# Nanobody variants against a putative integron gene cassette protein

Target, a bacterial putative integron gene cassette protein: MMTTARDVAEWMAAQFATTTYIYQETIVYKIKNEFGADFVYSNASGNLAIGKDVLKEFRKLTEGVVIWERSEKAWRKLRPNETYKGRQAD

Starting nanobody binder, numbered sequentially along its chain: EVQLVESGGGLVQPGGSLTLSCAASGFTISDYFMAWYRQAPGKKRELVAFIFTSGGANYMDSVKGRFTISRDNAKNSVYLQMNSLRAEDTAVYYCAAFDLRRFTASWGQGTLVTVSS

Predicted complex (target, then binder):
Amino acid sequence: MMTTARDVAEWMAAQFATTTYIYQETIVYKIKNEFGADFVYSNASGNLAIGKDVLKEFRKLTEGVVIWERSEKAWRKLRPNETYKGRQAD
Amino acid sequence: EVQLVESGGGLVQPGGSLTLSCAASGFTISDYFMAWYRQAPGKKRELVAFIFTSGGANYMDSVKGRFTISRDNAKNSVYLQMNSLRAEDTAVYYCAAFDLRRFTASWGQGTLVTVSS
């Protein structure tokens, strides 16, 4: 059975079972090690980045519930007292 | 009501085998990301093995080739077959179901596995 970008996105979201934040620079190496190089790429700055198809599926899966927190360089779920204002927060 | 009940833990010698079971009620396991986690004393809970909603399985490196996760949809149950057990596998093992709509996990109460001479 071949791993898909959606499968990797589900695995990313499942990290919230044991963590508050999913840090981009940490999780990208876990994706490569766990699922292989097909799910990561070197971006224009030469840094390892999460595959675009994986991020597309992650954004679909987490729409309205998970946000990118710019100051942490990480994703987290909305807190109970927060209103969804788009995918990013400071 | 969502419930997960683990069983099958116990004391086993190094090199031995155990089968853990997780009986689910209140939901259909095939619709969920299902997983086994473990927590050793003084350590963080870690993901051991999981099944995607697509049906594929994956494992942490230290258990690959020794552990097998499986499911039985007719019994609404998930299993972890653990072979070639080592002292480092000693932990409380938890079954988890990840709700992909709310991004929350449901946890069982855990079953203790002790690997000791």

All structures and binding effects described here are computed predictions, not measurements.

## S54T

What follows from adding a methyl group to the binder's CDR2 serine?

Prediction: The variant ranks worse, so the starting design remains the template, the best design so far. Serine and threonine each hydrogen-bond to target D7, leaving the loss unexplained by the contacts.

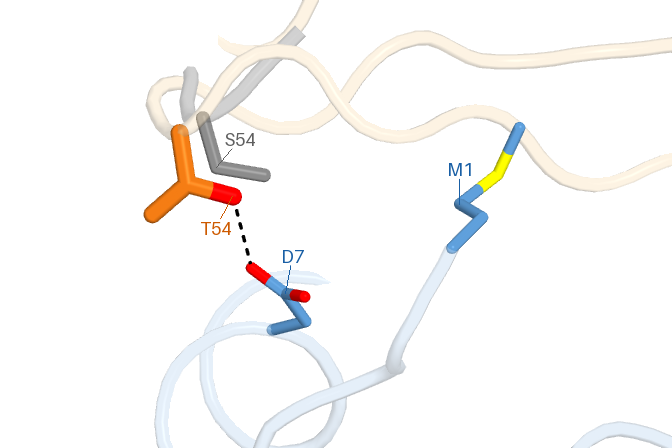
S54T near target M1 and D7, with the old side chain gray, the new one orange and target residues blue. Here and below, any dashes link polar atoms that lie close in one sampled model; the discussion ignores those that don't recur across predictions.

## F52T

How does a small polar residue compare with this CDR2 ring?

Prediction: F52T is predicted to improve binding and enters the template. The ring rests against target D7 and F35, whereas threonine contacts target D7 and E10 and hydrogen-bonds to D7. Binder N58 also gains a hydrogen bond to target T3. A hydroxyl probably suits this acidic patch better than a ring.

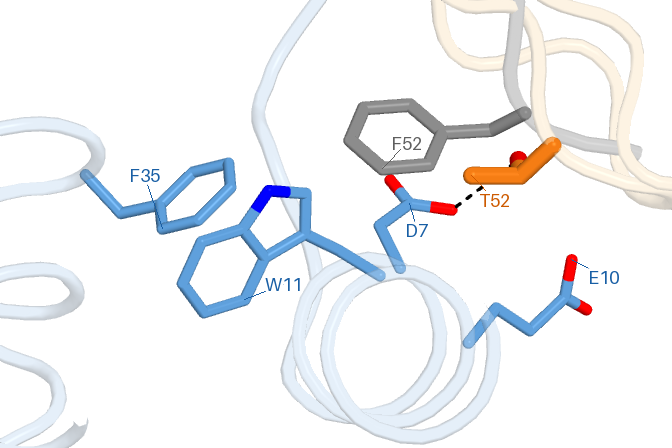
F52T beside target D7, E10, W11 and F35.

## F33E

What happens when a CDR1 phenylalanine becomes acidic?

Prediction: The variant ranks far worse. Binder F33 lies against target E10, W11 and A14; with glutamate, the complex cannot be modelled reliably. Lost aromatic packing and repulsion from target E10 are plausible causes.

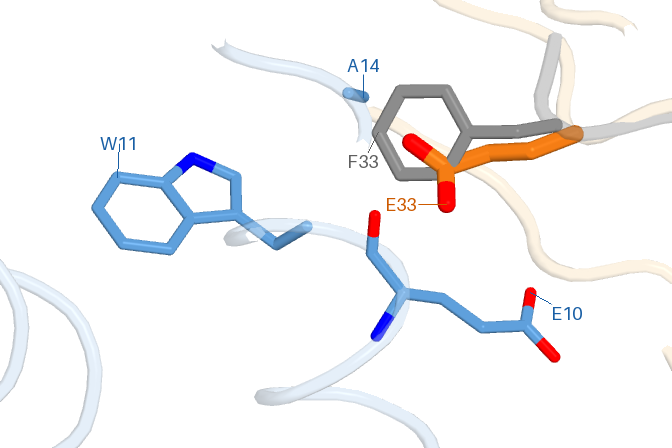
F33E near target E10, W11 and A14.

## T52H+T53H

How do histidines fare in place of the adjacent CDR2 threonines?

Prediction: The pair brings a large predicted loss. In the template, T52 hydrogen-bonds to target D7 and T53 to target E10. The variant has no dependable bound arrangement. Crowding is possible, but neither mutation can be blamed alone.

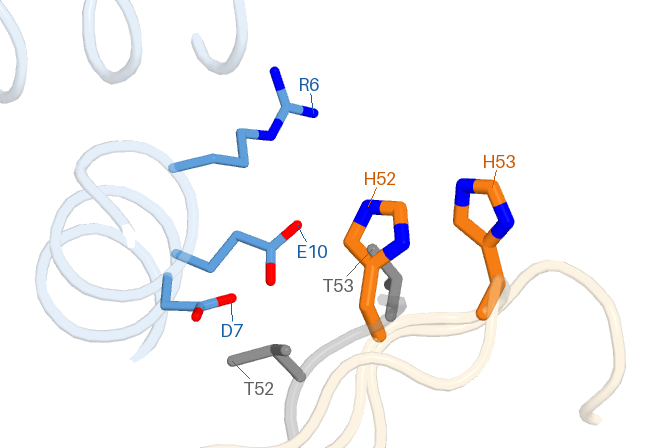
T52H+T53H near target R6, D7 and E10.

## L100K

What does a positive charge do at this CDR3 position?

Prediction: L100K is predicted to impair binding severely. Leucine packs against target E10, while lysine only grazes target L61 and forms no salt bridge. Binder F103 gains contact with target F16. Despite the nearby acid, position 100 appears to need nonpolar packing.

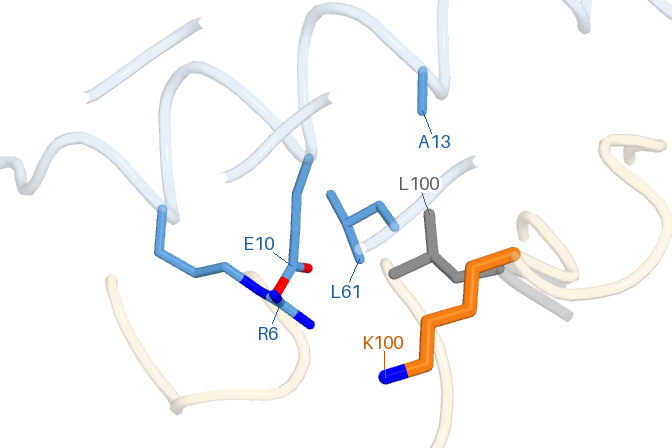
L100K among target R6, E10, A13 and L61.

## F33N

How does a neutral amide compare with the CDR1 ring?

Prediction: It ranks far lower. Asparagine hydrogen-bonds to target E10 but gives up the ring's packing on target E10, W11 and A14. Binder T53 also loses its hydrogen bonding to E10. New contacts from binder Y37, L47 and F50 apparently cannot compensate.

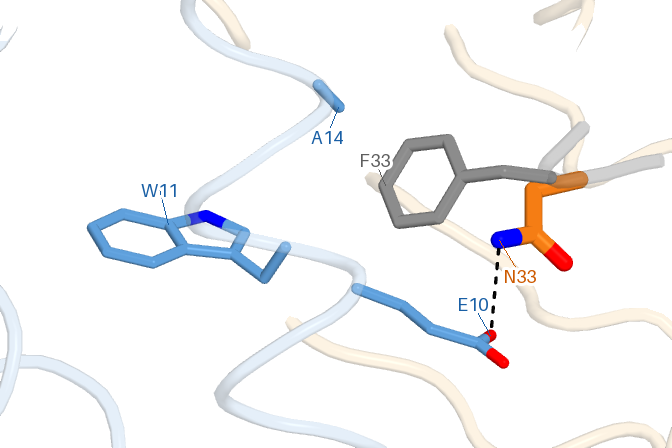
F33N beside target E10, W11 and A14.

## S54H+G56N

What comes of enlarging two small CDR2 residues?

Prediction: The variant ranks higher, and both mutations join the template. Binder S54 and G56 only brush the target. In their place, H54 rests on target R6, while N56 contacts target M1 and D7 and hydrogen-bonds to D7. Broader coverage may explain the gain, though the individual contributions are unresolved.

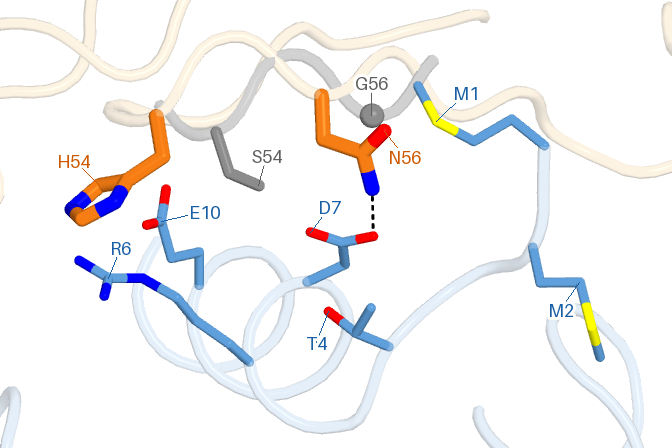
S54H+G56N with target residues including M1, R6, D7 and E10.

## T53P

What is the effect of proline at this point in CDR2?

Prediction: A large loss is predicted. Binder T53 hydrogen-bonds to target E10 through its backbone and side chain. Proline has neither a backbone NH nor a hydroxyl and scarcely reaches E10, which likely explains the drop. Binder H54 also loses contact with target R6.

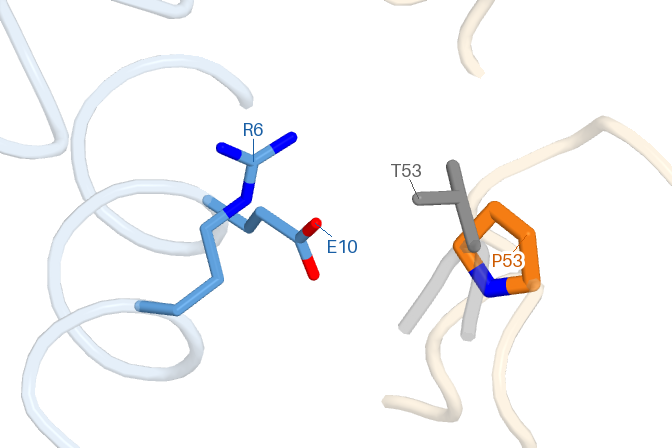
T53P near target R6 and E10.

## N58L

How does leucine compare with this CDR2 asparagine?

Prediction: The ranking is essentially unchanged, and the template keeps N58. Hydrogen bonds to target T3 and D7 give way to packing against those residues and target F35, perhaps an even trade.

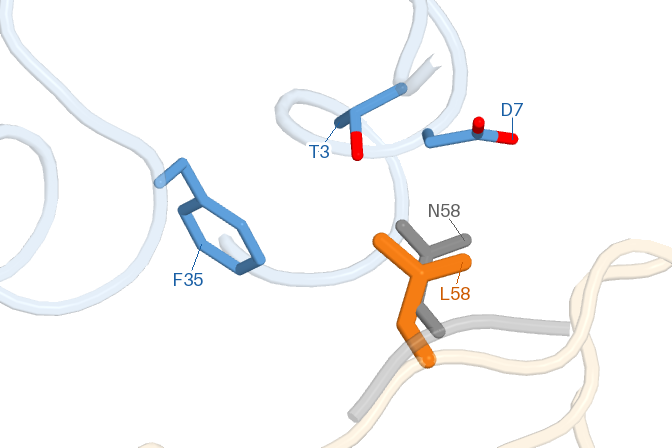
N58L beside target T3, D7 and F35.

## A57M+L100K

What happens when a CDR2 methionine accompanies the CDR3 lysine?

Prediction: The combination ranks far worse. Binder position 57 makes no lasting contact before or after, and K100 loses leucine's packing on target E10. Binder F103 trades packing on target K77 for F16 and L61. Given its result alone, L100K is the likelier cause.

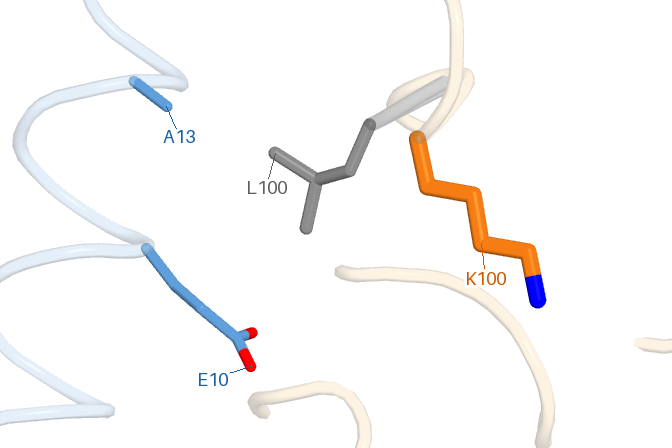
L100K near target E10 and A13.

## F103V

What results from shrinking this CDR3 ring to valine?

Prediction: F103V gives a predicted gain and is carried forward. Valine keeps the contacts with target T62, V65, V66 and K77, including the backbone hydrogen bond to K77, and touches target F16 instead of A13. Among other shifts, binder Y37 meets target T18, and binder N56 replaces N58 in hydrogen-bonding to target T3. A compact hydrophobic residue may let the binder settle more comfortably.

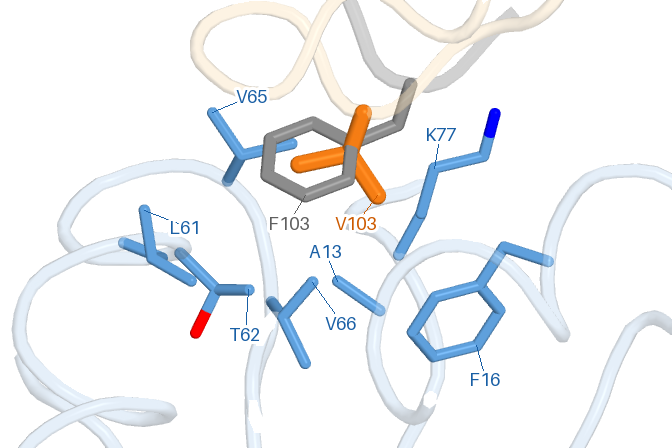
F103V among target A13, F16, L61, T62, V65, V66 and K77.

## F50M

How does flexible methionine compare with this framework phenylalanine?

Prediction: The variant ranks lower. Either residue contacts target W11 and F35, and binder N58 even gains contact with F35, so the contacts alone offer no explanation. A flat ring may fit these aromatic partners better.

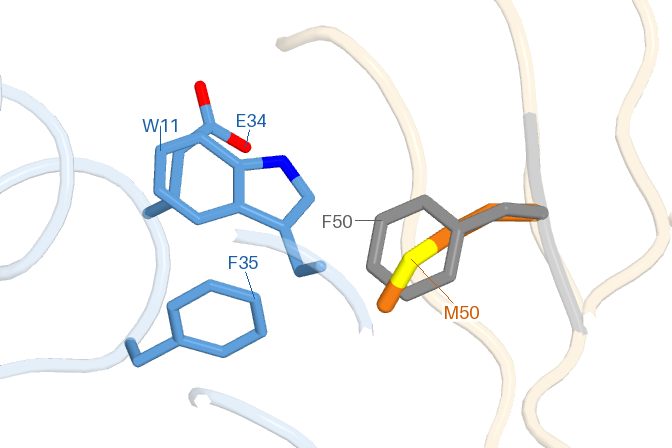
F50M beside target W11, E34 and F35.

## N56R+F98Y

What do arginine in CDR2 and tyrosine in CDR3 do together?

Prediction: They are predicted to impair binding greatly. Binder R56 keeps the hydrogen bond to target T3 and adds one to the backbone of target M1. Binder Y98 retains packing on target A13, A14, F16 and A17 and hydrogen-bonds to the A13 backbone. These contacts do not explain the loss. Burying polar groups may be costly, but neither mutation is tested alone.

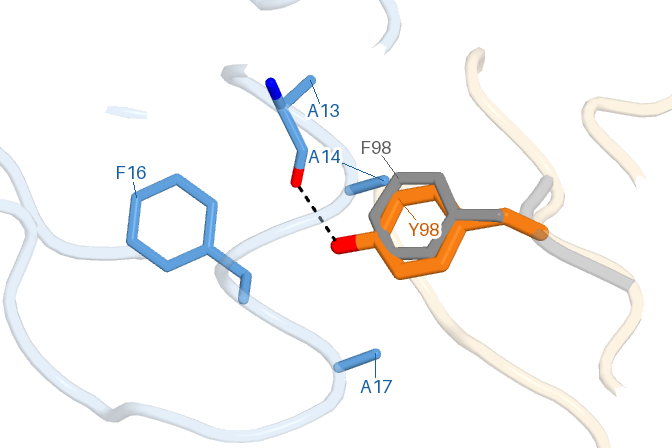
F98Y against target A13, A14, F16 and A17.

## T52F

How does phenylalanine at binder position 52 fare in the current template?

Prediction: It ranks worse. The ring regains target F35 but forfeits the hydrogen bond to target D7, and binder N56 loses its contacts with target T3 and D7. This again suggests a preference for a small hydrogen-bond donor.

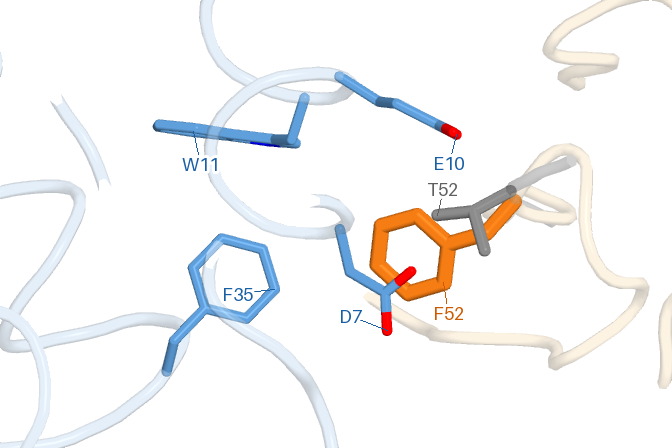
T52F beside target D7, E10, W11 and F35.

## F50V+N56T

What follows from placing beta-branched residues at these framework and CDR2 sites?

Prediction: The result is a predicted loss. Binder V50 still touches target W11 but no longer F35, while binder T56 hydrogen-bonds to target D7 rather than T3. Binder H54 and N58 gain hydrogen bonds. Losing the ring may matter most, as F50M suggests, but the mutations are not separated.

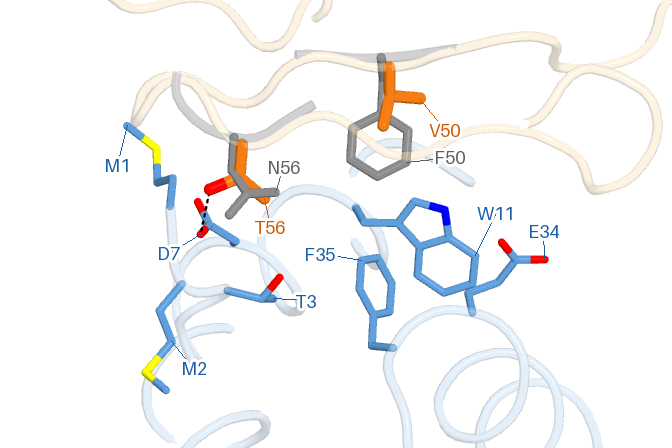
F50V+N56T with target residues including T3, D7, W11 and F35.

## F33I

How does an aliphatic side chain compare with the CDR1 ring?

Prediction: F33I ranks far lower. Isoleucine keeps contact with target E10 but misses W11 and A14, and binder D61 approaches the similarly charged target E34. Hydrophobicity alone seems insufficient without the ring's reach and shape.

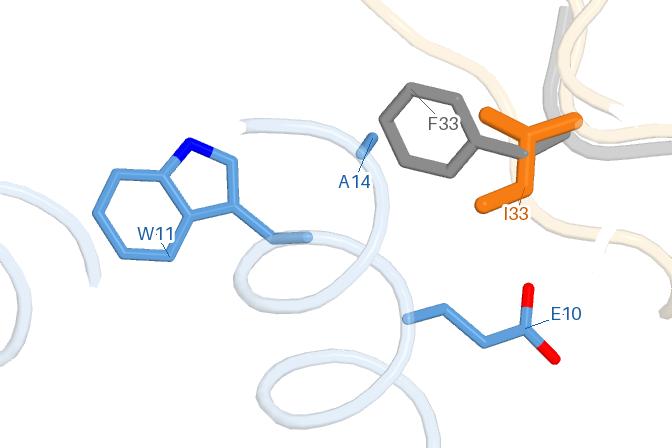
F33I near target E10, W11 and A14.

## H54M

What changes when the CDR2 histidine becomes methionine?

Prediction: The variant ranks about level, so H54 stays. Methionine keeps the contact with target R6 and adds D7, while binder N56 shifts its hydrogen bond from target T3 to the backbone of target M2. The histidine ring appears dispensable.

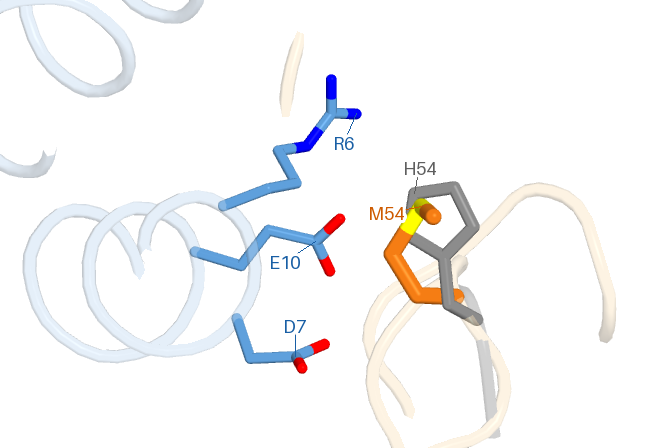
H54M beside target R6, D7 and E10.

## T53Y

How does tyrosine, which also carries a hydroxyl, compare with this CDR2 threonine?

Prediction: Predicted binding falls sharply. The backbone hydrogen bond to target E10 survives, but the side-chain hydrogen bond and packing disappear. Tyrosine probably holds its hydroxyl too far from the backbone to substitute for threonine's.

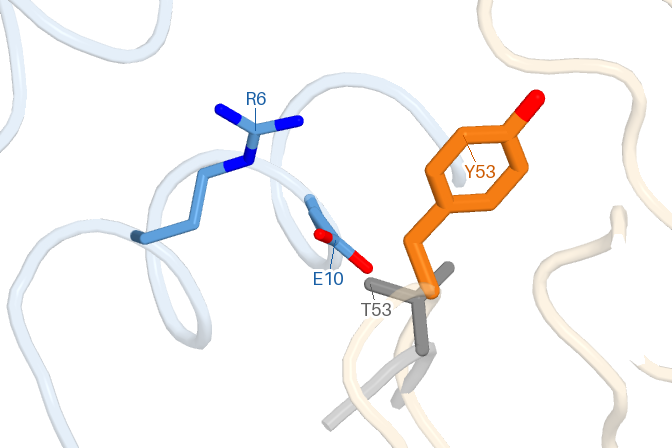
T53Y near target R6 and E10.

## F52T+S54H+G56N+F103V

The best design overall carries these mutations and ranks far better than the start.

Its sequence: EVQLVESGGGLVQPGGSLTLSCAASGFTISDYFMAWYRQAPGKKRELVAFITTHGNANYMDSVKGRFTISRDNAKNSVYLQMNSLRAEDTAVYYCAAFDLRRVTASWGQGTLVTVSS

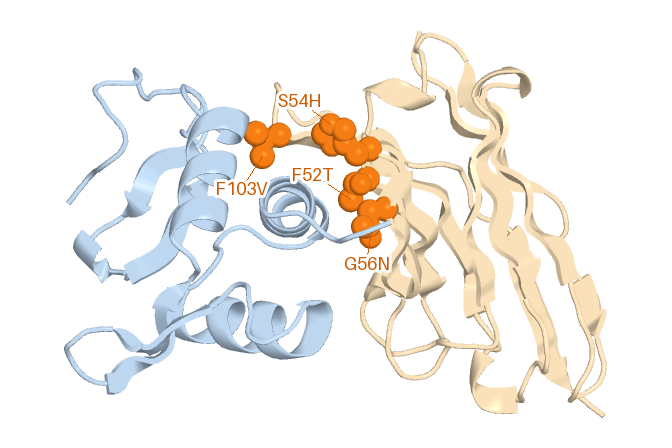
The whole final complex, with the target pale blue, the binder pale orange and side chains that differ from the start as orange spheres.

## What this target wants from a binder

The predictions favor small hydrogen-bonding residues facing the acidic side of a target helix: binder T52 at target D7, and binder T53, with its backbone NH available, at target E10. Beside them, they favor aromatic rings, with binder F33 against target W11 and A14 and binder F50 against target W11 and F35.

In CDR3, the favored surface is nonpolar. Binder F98 covers target A13, A14, F16 and A17, binder L100 meets target E10 and L61, and compact binder V103 sits by target V65 and V66 while hydrogen-bonding to K77 through the backbone. Binder Y37, A105 and W107 extend the interface over target A17 and T18. There is more latitude at binder position 54 (histidine or methionine) and 58 (asparagine or leucine), while N56 is supported only in combination.

The predictions argue against removing the ring at binder position 33 or 50, adding bulk at 52 or 53, and placing proline at 53 or lysine at 100. They also disfavor N56R+F98Y, a reminder that extra hydrogen bonds need not improve predicted binding.